The target is Prp, a ribosomal processing cysteine protease from Spirochaetota. The binding site combines helical surface with neighboring loop and strand residues.

Target sequence: MIQIRIQTKRNEFVLEVEGHAGLGKKGEDILCASVSGMVQMLELGLLALAGLSEKNIEKKDGFLKLHCFFNQESDVLLKTFILSAKVLERQNPEKIKVFQIEKTVKQ

The binder is a nanobody, numbered sequentially, and starts as: EVQLVESGGGLVQTGGSLRLSCTASGSISDMLSMGWYRQVPGTQYELVAGINILGSKNYEDSVKGRFTISRDNAKNTLYLQMNSLKPEDTGMYYCAGLSLERRRQSWGQGTQVTVSS

A model of the two together, with the target as the first chain:
């Protein structure tokens, strides 16, 4: 199962995506490739347009975690990613799950 | 690959100014983005000011109106003009650039900015 977790705070968000590589089953390779492409596009946009630091990214096989500050560019990029992920979740409810969590952090 | 070297840090009093420079060992005209970062508590790096290949600039909210990013492609140098400095601006400032060819960020070693009360 592909799991997509978005935690939002006042000025920042954390995105975790796991299970989007190496599912190995027939038909699931297409879905994994789709999610992997979406994640790669988001990562590039965040890095190149929104000022994400590569040091705020943890990557390993079938897992991505990133911490990004909100600005005009990252807000739009994140919203677009969430919309796309929810469309895939609706089409594949047994294979993709999207979790959105608002997390409050004191100063 | 591309090496980035920061300079221009130092000790200043509140209200003072500094100009940071970041000189690259190669061309910066093909970088997707370049920026100035500082480390915040907890291992995170926050963009202070950035400029991308499309010419758009981003600033952290707390520095808007006080800091100005610019670059000189002919000199392969990125600048950060820091005006009206506050003690909260104290930190190690890093230059970083994202190369199109490598799709990886190169980072400098940092330059210290210290703002005294």
């Amino acid at each position: 199962m592909i799991q997509i977790r978005i935690q939002t705070k006042r000025n920042e968000f954390v995105l975790e995506v796991e299970g989007h590589a190496g599912l190995g089953k027939k038909g699931e390779d297409i879905l994994c490739a789709s999610v992997s492409g979406m994640v790669q596009m988001l990562e590039l946009g965040l890095l190149a347009l929104a000022g994400l630091s590569e040091k705020n990214i943890e990557k390993k096989d079938g897992f991505l975690k990133l911490h990004c500050f909100f600005n005009q560019e990252s807000d739009v990029l994140l919203k677009t990613f969430i919309l796309s992920a929810k469309v895939l979740e609706r089409q594949n409810p047994e294979k993709i799950k999207v979790f959105q969590i608002e997390k409050t952090v004191k100063q | 690959e591309v090496q980035l070297v920061e300079s221009g840090g130092g000790l200043v009093q509140t209200g003072g100014s500094l100009r940071l420079s970041c000189t690259a060992s190669g061309s910066i005209s093909d970088m997707l983005s370049m920026g100035w970062y500082r480390q915040v508590p907890g291992t995170q790096y926050e963009l202070v000011a950035g400029i991308n290949i499309l010419g758009s600039k981003n600033y952290e909210d707390s520095v808007k109106g006080r800091f100005t990013i610019s670059r000189d492609n002919a000199k392969n140098t990125l600048y950060l003009q820091m005006n009206s400095l506050k003690p909260e601006d104290t930190g190690m400032y890093y230059c970083a650039g994202l190369s199109l060819e490598r799709r990886r960020q190169s980072w400098g070693q940092g330059t210290q900015v210290t703002v005294s009360s």

All structures and binding effects here are inferred by computation rather than observed. Each round alters the parent, meaning the best design so far.

Problem: The binder's Leu54, in CDR2, rests against the target's Leu49. What does the replacement L54F do?

Solution: It is computed to be favorable and enters the parent. Phe54 still meets Leu49, and its larger ring may cover that nonpolar side chain better. Elsewhere, binder Arg104 gains a salt bridge to target Glu54, while CDR1 loses some contact.

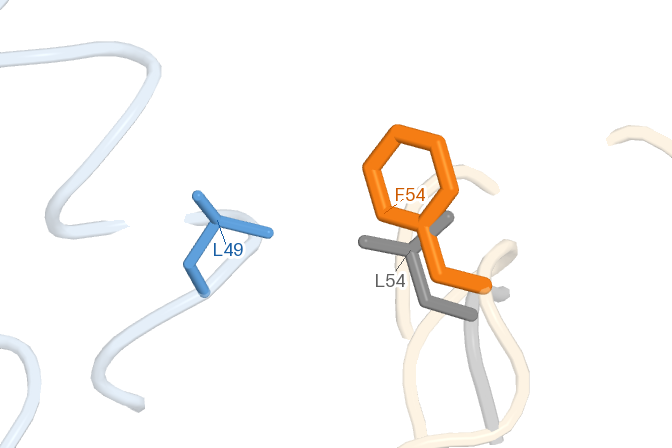
L54F beside Leu49, with the old side chain gray, the new one orange and target residues blue. Only one of the repeated predictions is pictured each time, with dashes for its possible hydrogen bonds; the text counts only contacts that most of the models share.

Problem: Binder Ser33, in CDR1, lies against target Ala48, while Asn58, in CDR2, now only grazes Leu49, Ala50, Asn71 and Glu73. How do S33A and N58R fare?

Solution: They are predicted to be tolerated, and the parent stays. Ala33 keeps the Ala48 contact, and Arg58 meets Asn71 and pairs with Glu73. Binder Gln105 loses a hydrogen bond to the Leu52 backbone, perhaps offsetting that gain.

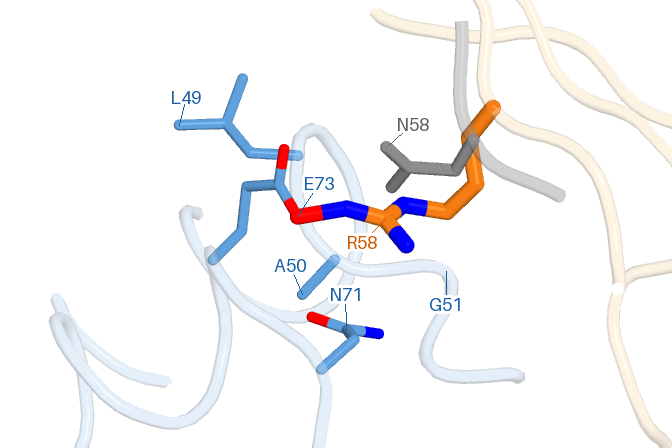
N58R with target Leu49, Asn71 and Glu73.

Problem: Binder Leu32 brushes target Leu44 and Ala48. In CDR3, Arg103 skims Gln40 and Leu44, Arg104 pairs with Glu54, and Gln105 lies along Ser53 and Glu54, hydrogen-bonding to the Leu52 and Glu54 backbone. What follows from L32K, R103Y, R104K and Q105L?

Solution: The predicted effect is strongly negative, with no reliable binding pose. Leucine cannot make Gln105's side-chain hydrogen bonds, a plausible but unisolated cause.

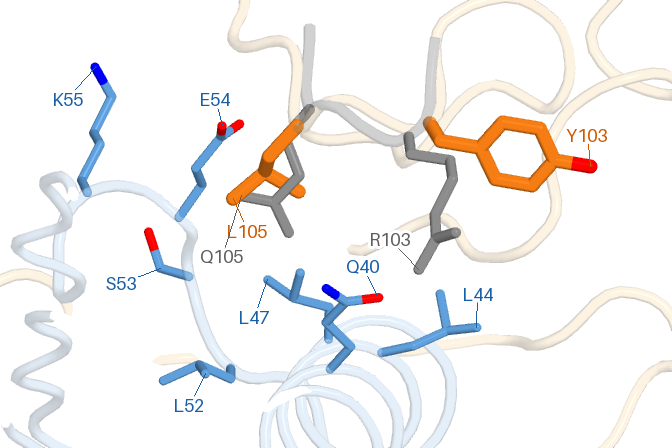
Q105L and R103Y overlaid on the parent's pose, near target Leu44, Leu52 and Glu54.

Problem: Binder Leu98, in CDR3, sits against target Leu47 and Ala48. What if L98Q comes with L32W, N58R and Q105E, which alter two light contacts and the bonds to the target's loop?

Solution: The set is computed to be highly unfavorable, and the model cannot place the binder confidently. Gln98 may suit the nonpolar patch poorly, and Glu105 would bring negative charge toward target Glu54.

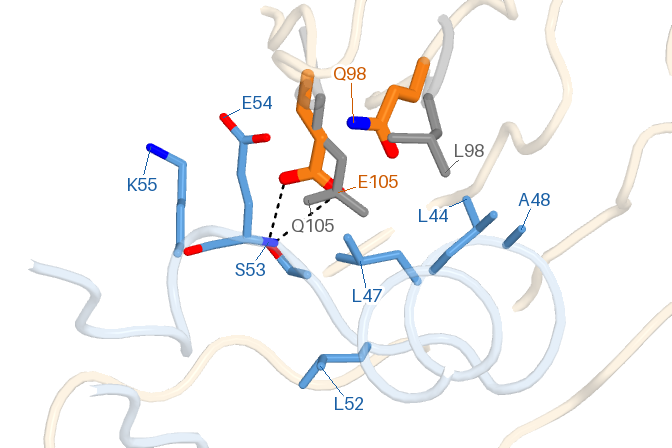
Q105E and L98Q with target Leu47, Ala48 and Glu54.

Problem: Binder Ser56, in CDR2, has no lasting target contact. Does S56K matter?

Solution: The predicted effect is neutral, so it is not kept. Lys56 forms a salt bridge with target Glu73, and binder Leu32 settles against Ala48. An exposed charge pair may barely repay the cost of shedding water.

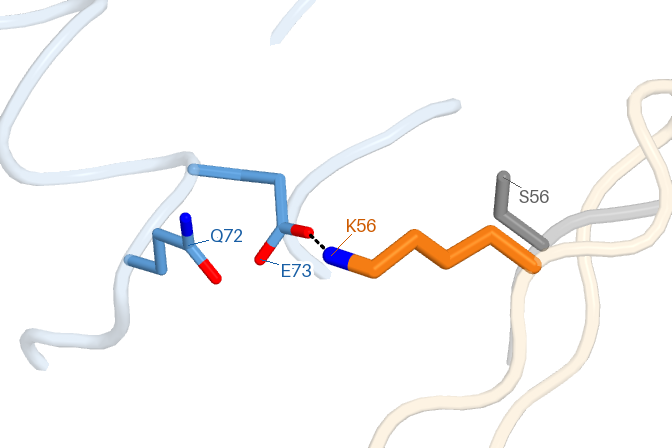
S56K with target Gln72 and Glu73.

Problem: In CDR2, binder Asn52 leans on target Leu49 and Asn58 makes glancing contacts, while Lys57 and CDR3's Arg102 hold nothing steadily. What comes of N52Y, K57L, N58R and R102T?

Solution: They are predicted to be very damaging, leaving no dependable pose. Tyrosine might crowd the space beside Leu49, though the other replacements could contribute.

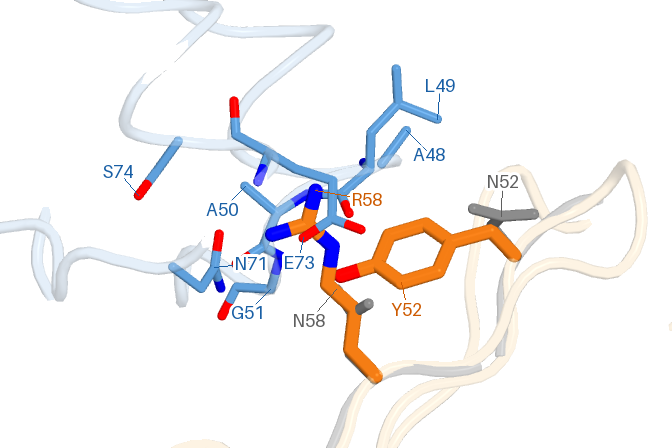
N58R and N52Y overlaid on the parent's pose, near target Leu49, Asn71 and Glu73.

Problem: Binder Leu100, in CDR3, has no regular target partner, and Asn58 only faint ones. How does L100M do with N58R?

Solution: The pair is computed to be neutral and is set aside. Met100 finds no partner either. Arg58 again reaches Asn71 and Glu73, but binder Gln105 loses contact with Leu52 and Ser53.

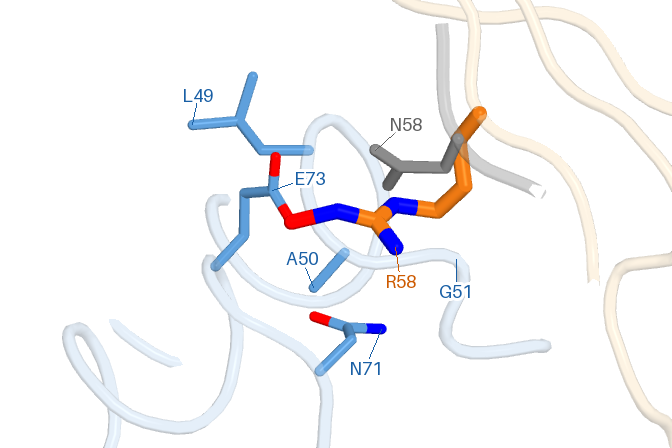
N58R with target Ala50, Asn71 and Glu73.

Problem: Binder Ser29, in CDR1, makes no stable contact. What happens when S29L accompanies N58R at the lightly engaged Asn58?

Solution: Both are predicted to be tolerated, without displacing the parent. Leu29 stays unengaged, and Arg58 makes the same contacts. Gln105 loses nothing this time, suggesting that the Glu73 salt bridge simply adds little.

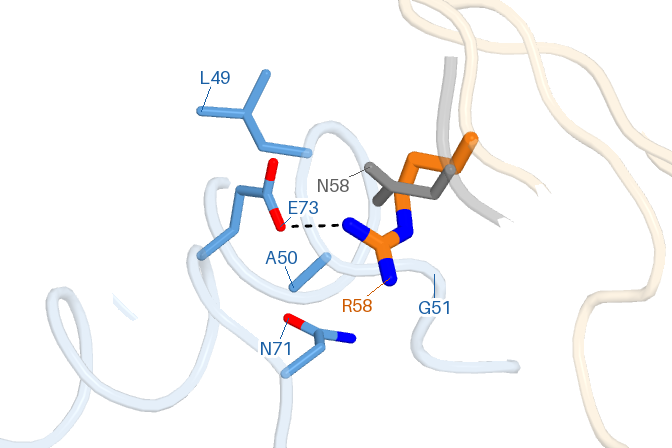
N58R with target Gly51, Asn71 and Glu73.

Problem: Binder Ser33 and Asn52 touch target Ala48 and Leu49 respectively, with Leu32 and Asn58 in weaker contact. How do L32F, S33I, N52V and N58T turn out?

Solution: The predicted effect is sharply negative, and no trustworthy complex emerges. Branched side chains at 33 and 52 may fit poorly against the helix, but their roles cannot be separated.

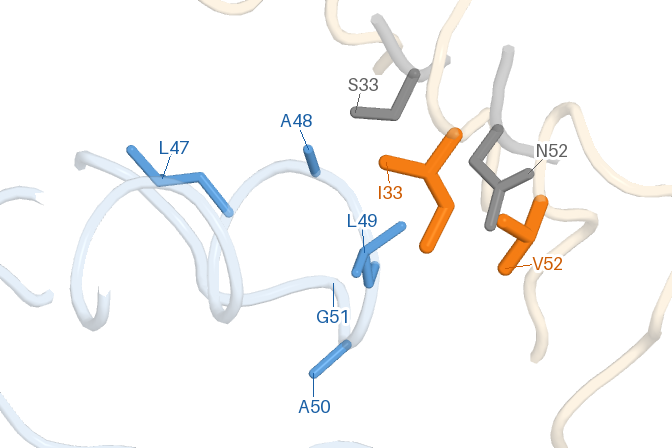
S33I and N52V with target Ala48 and Leu49.

Problem: Binder Leu98 covers target Leu47 and Ala48. What does L98P do alone?

Solution: It is computed to be severely unfavorable, with no credible pose. Proline lacks leucine's reach and restricts the backbone, so it could both uncover the patch and distort CDR3.

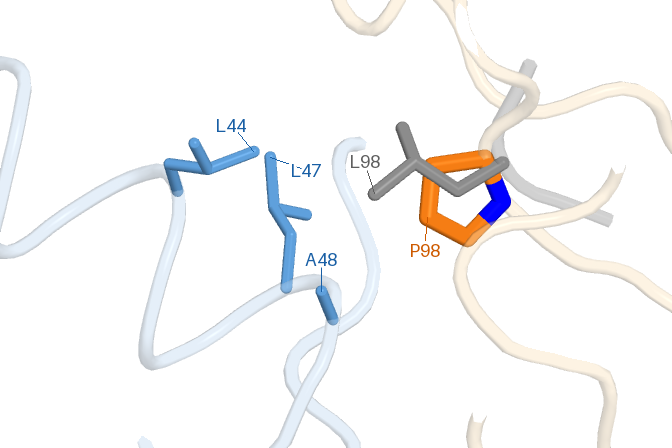
L98P with target Leu44, Leu47 and Ala48.

Problem: Binder Asp30, in CDR1, and Ile53, Ser56 and Lys57, in CDR2, all lack steady contacts. What is the effect of D30N, I53V, S56K and K57L?

Solution: The combination is predicted to be advantageous and becomes the parent. Only Lys56 engages the target, pairing with Glu73 and hydrogen-bonding to Gln72. Since S56K alone was neutral, its companions may help position it or act indirectly.

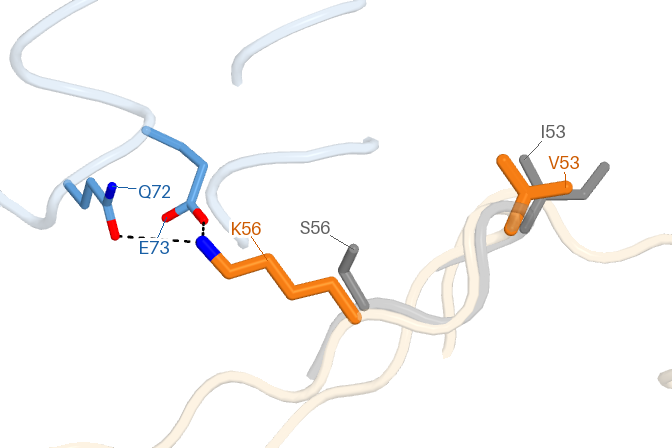
S56K and I53V with target Gln72 and Glu73.

Problem: Binder Lys56 now holds target Gln72 and Glu73, Leu98 covers Leu47 and Ala48, Arg103 skims Gln40 and Leu44, and Gln105 bonds to the loop. What about K56S, L98W, R103F and Q105K?

Solution: The predicted effect is heavily negative, and the binder's placement becomes uncertain. Serine is probably too short to replace Lys56's bonds, tryptophan may overfill position 98, and lysine cannot mimic Gln105's amide.

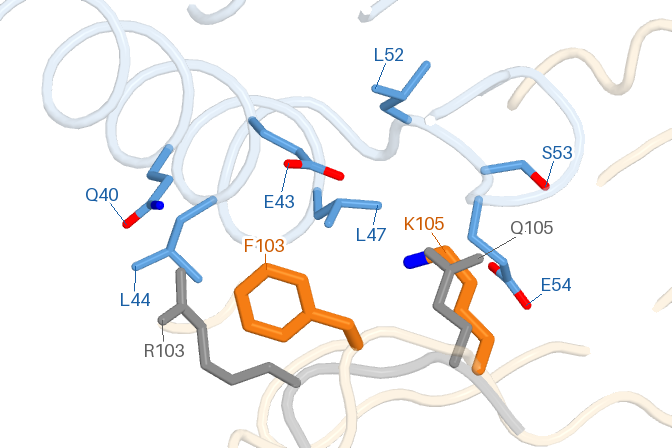
Q105K and R103F with target Leu44, Leu52 and Glu54.

Problem: Binder Ser33 and Leu98 both touch target Ala48, and Leu98 also meets Leu47. How are S33T and L98R received?

Solution: They are predicted to be deeply damaging, yielding no convincing pose. Placing a charge on the nonpolar patch is the likelier cause, although Thr33 is untested alone.

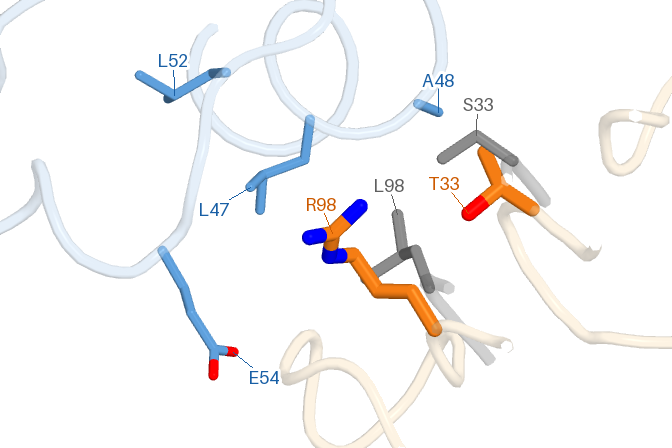
L98R and S33T with target Leu47 and Ala48.

Problem: Binder Leu32 rests on target Ala48, Asn52 grazes Ala48 and Leu49, Asn58 hydrogen-bonds to the Leu49 backbone, and Arg103 brushes Gln40 and Leu44. What results from L32M, N52F, N58R and R103S?

Solution: They are computed to be unfavorable. Phe52 meets Gly51, Arg58 reaches Asn71 and Glu73, and binder Val53 gains Leu49. However, Met32 and Ser33 no longer rest on Ala48, Ser103 is unengaged, and Lys56 loses Gln72. The bulky ring may shift the binder along the helix.

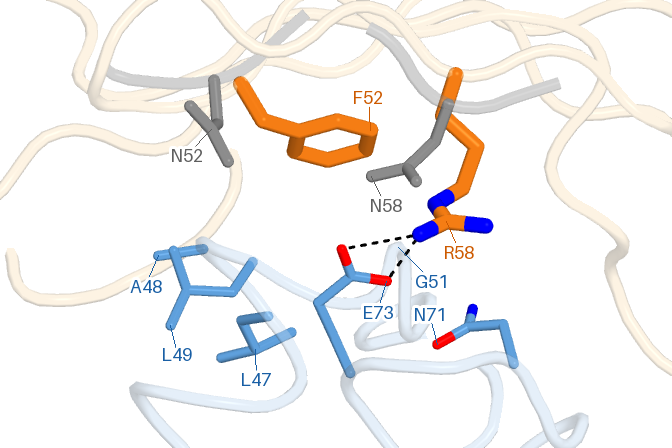
N58R and N52F with target Gly51, Asn71 and Glu73.

Problem: Binder Asn52 lightly touches target Ala48 and Leu49, and Gln105 bonds to the Leu52 and Glu54 backbone. Where do N52G and Q105R lead?

Solution: The predicted effect is negative. Gly52 only skims Ala48. Arg105 hydrogen-bonds to the Leu47 and Leu52 backbone and keeps its main-chain bond to Glu54, but stops lying against Ser53 and Glu54. Binder Tyr37 also loses Ser53, so looser packing may outweigh new bonds from Val53 and Trp107.

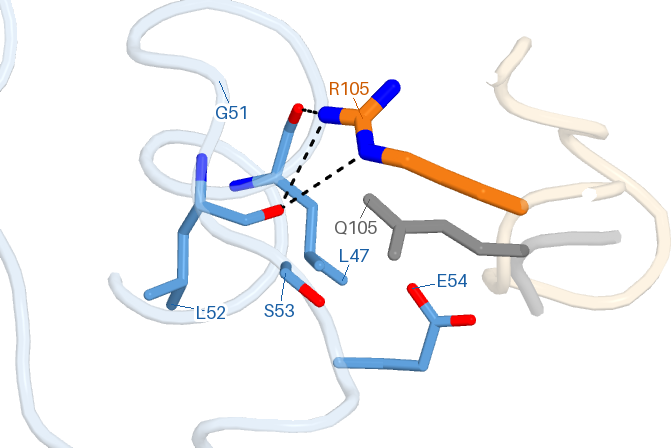
Q105R with target Leu47, Leu52, Ser53 and Glu54.

Problem: Neither binder Met31, in CDR1, nor Leu100, in CDR3, touches the target consistently. What do M31F and L100K bring?

Solution: They are computed to be favorable and are kept. Neither new side chain engages the target, yet binder Asn52 now lies against Leu49 and hydrogen-bonds to its backbone, while Val53 makes a main-chain bond with Ala48. The loops may be subtly reshaped, but the contacts do not show how.

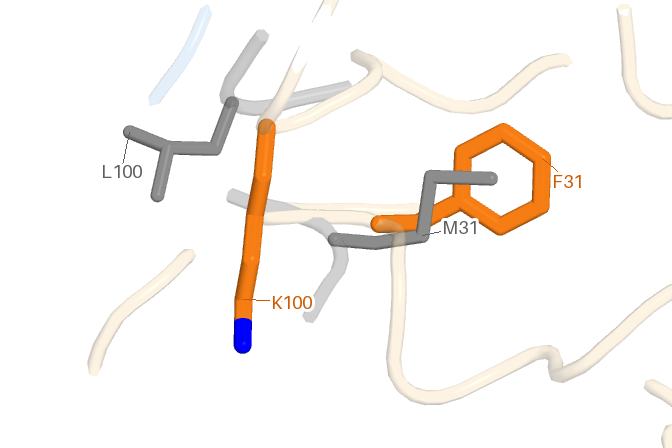
M31F and L100K, with no target residue near enough to draw.

The best design carries D30N, M31F, I53V, L54F, S56K, K57L and L100K. It is predicted to be far better than the start, with a confidently modelled interface.

Final sequence: EVQLVESGGGLVQTGGSLRLSCTASGSISNFLSMGWYRQVPGTQYELVAGINVFGKLNYEDSVKGRFTISRDNAKNTLYLQMNSLKPEDTGMYYCAGLSKERRRQSWGQGTQVTVSS

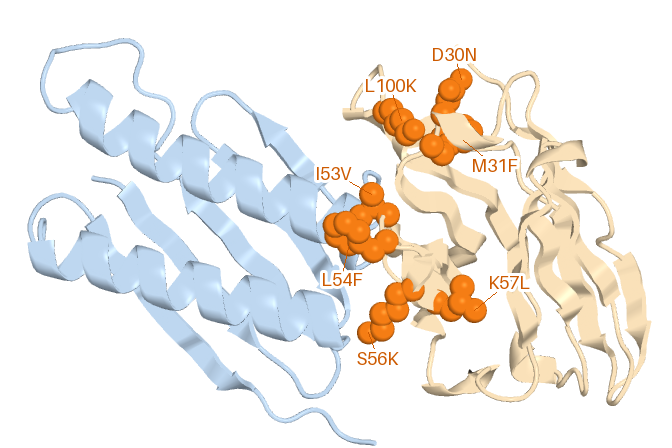
The final complex, with the target pale blue, the binder pale orange and side chains changed from the start as orange spheres.

Against this target, the predictions favor nonpolar cover for the helix: binder Leu98 on Leu47 and Ala48, Phe54 and Val53 on Leu49, and a small serine or alanine at 33. They favor amides at binder positions 52 and 105, hydrogen-bonding to the target's backbone, with Arg104 facing Glu54 and Lys56 facing Gln72 and Glu73. The framework, never varied, completes the interface: Tyr37 meets target Gly51 and Ser53, Trp107 meets Ser53 and Lys55, and Gln44, Tyr45 and Glu46 cover Lys55, Asn56, His67 and Phe69.

The clearest thing to avoid is proline at 98. Every other variant replacing Leu98, Leu32, Asn52, Arg103 or Gln105 also scores worse, though always with several replacements at once. A salt bridge to Glu73 brings no predicted gain by itself, whereas replacements away from the interface can accompany one.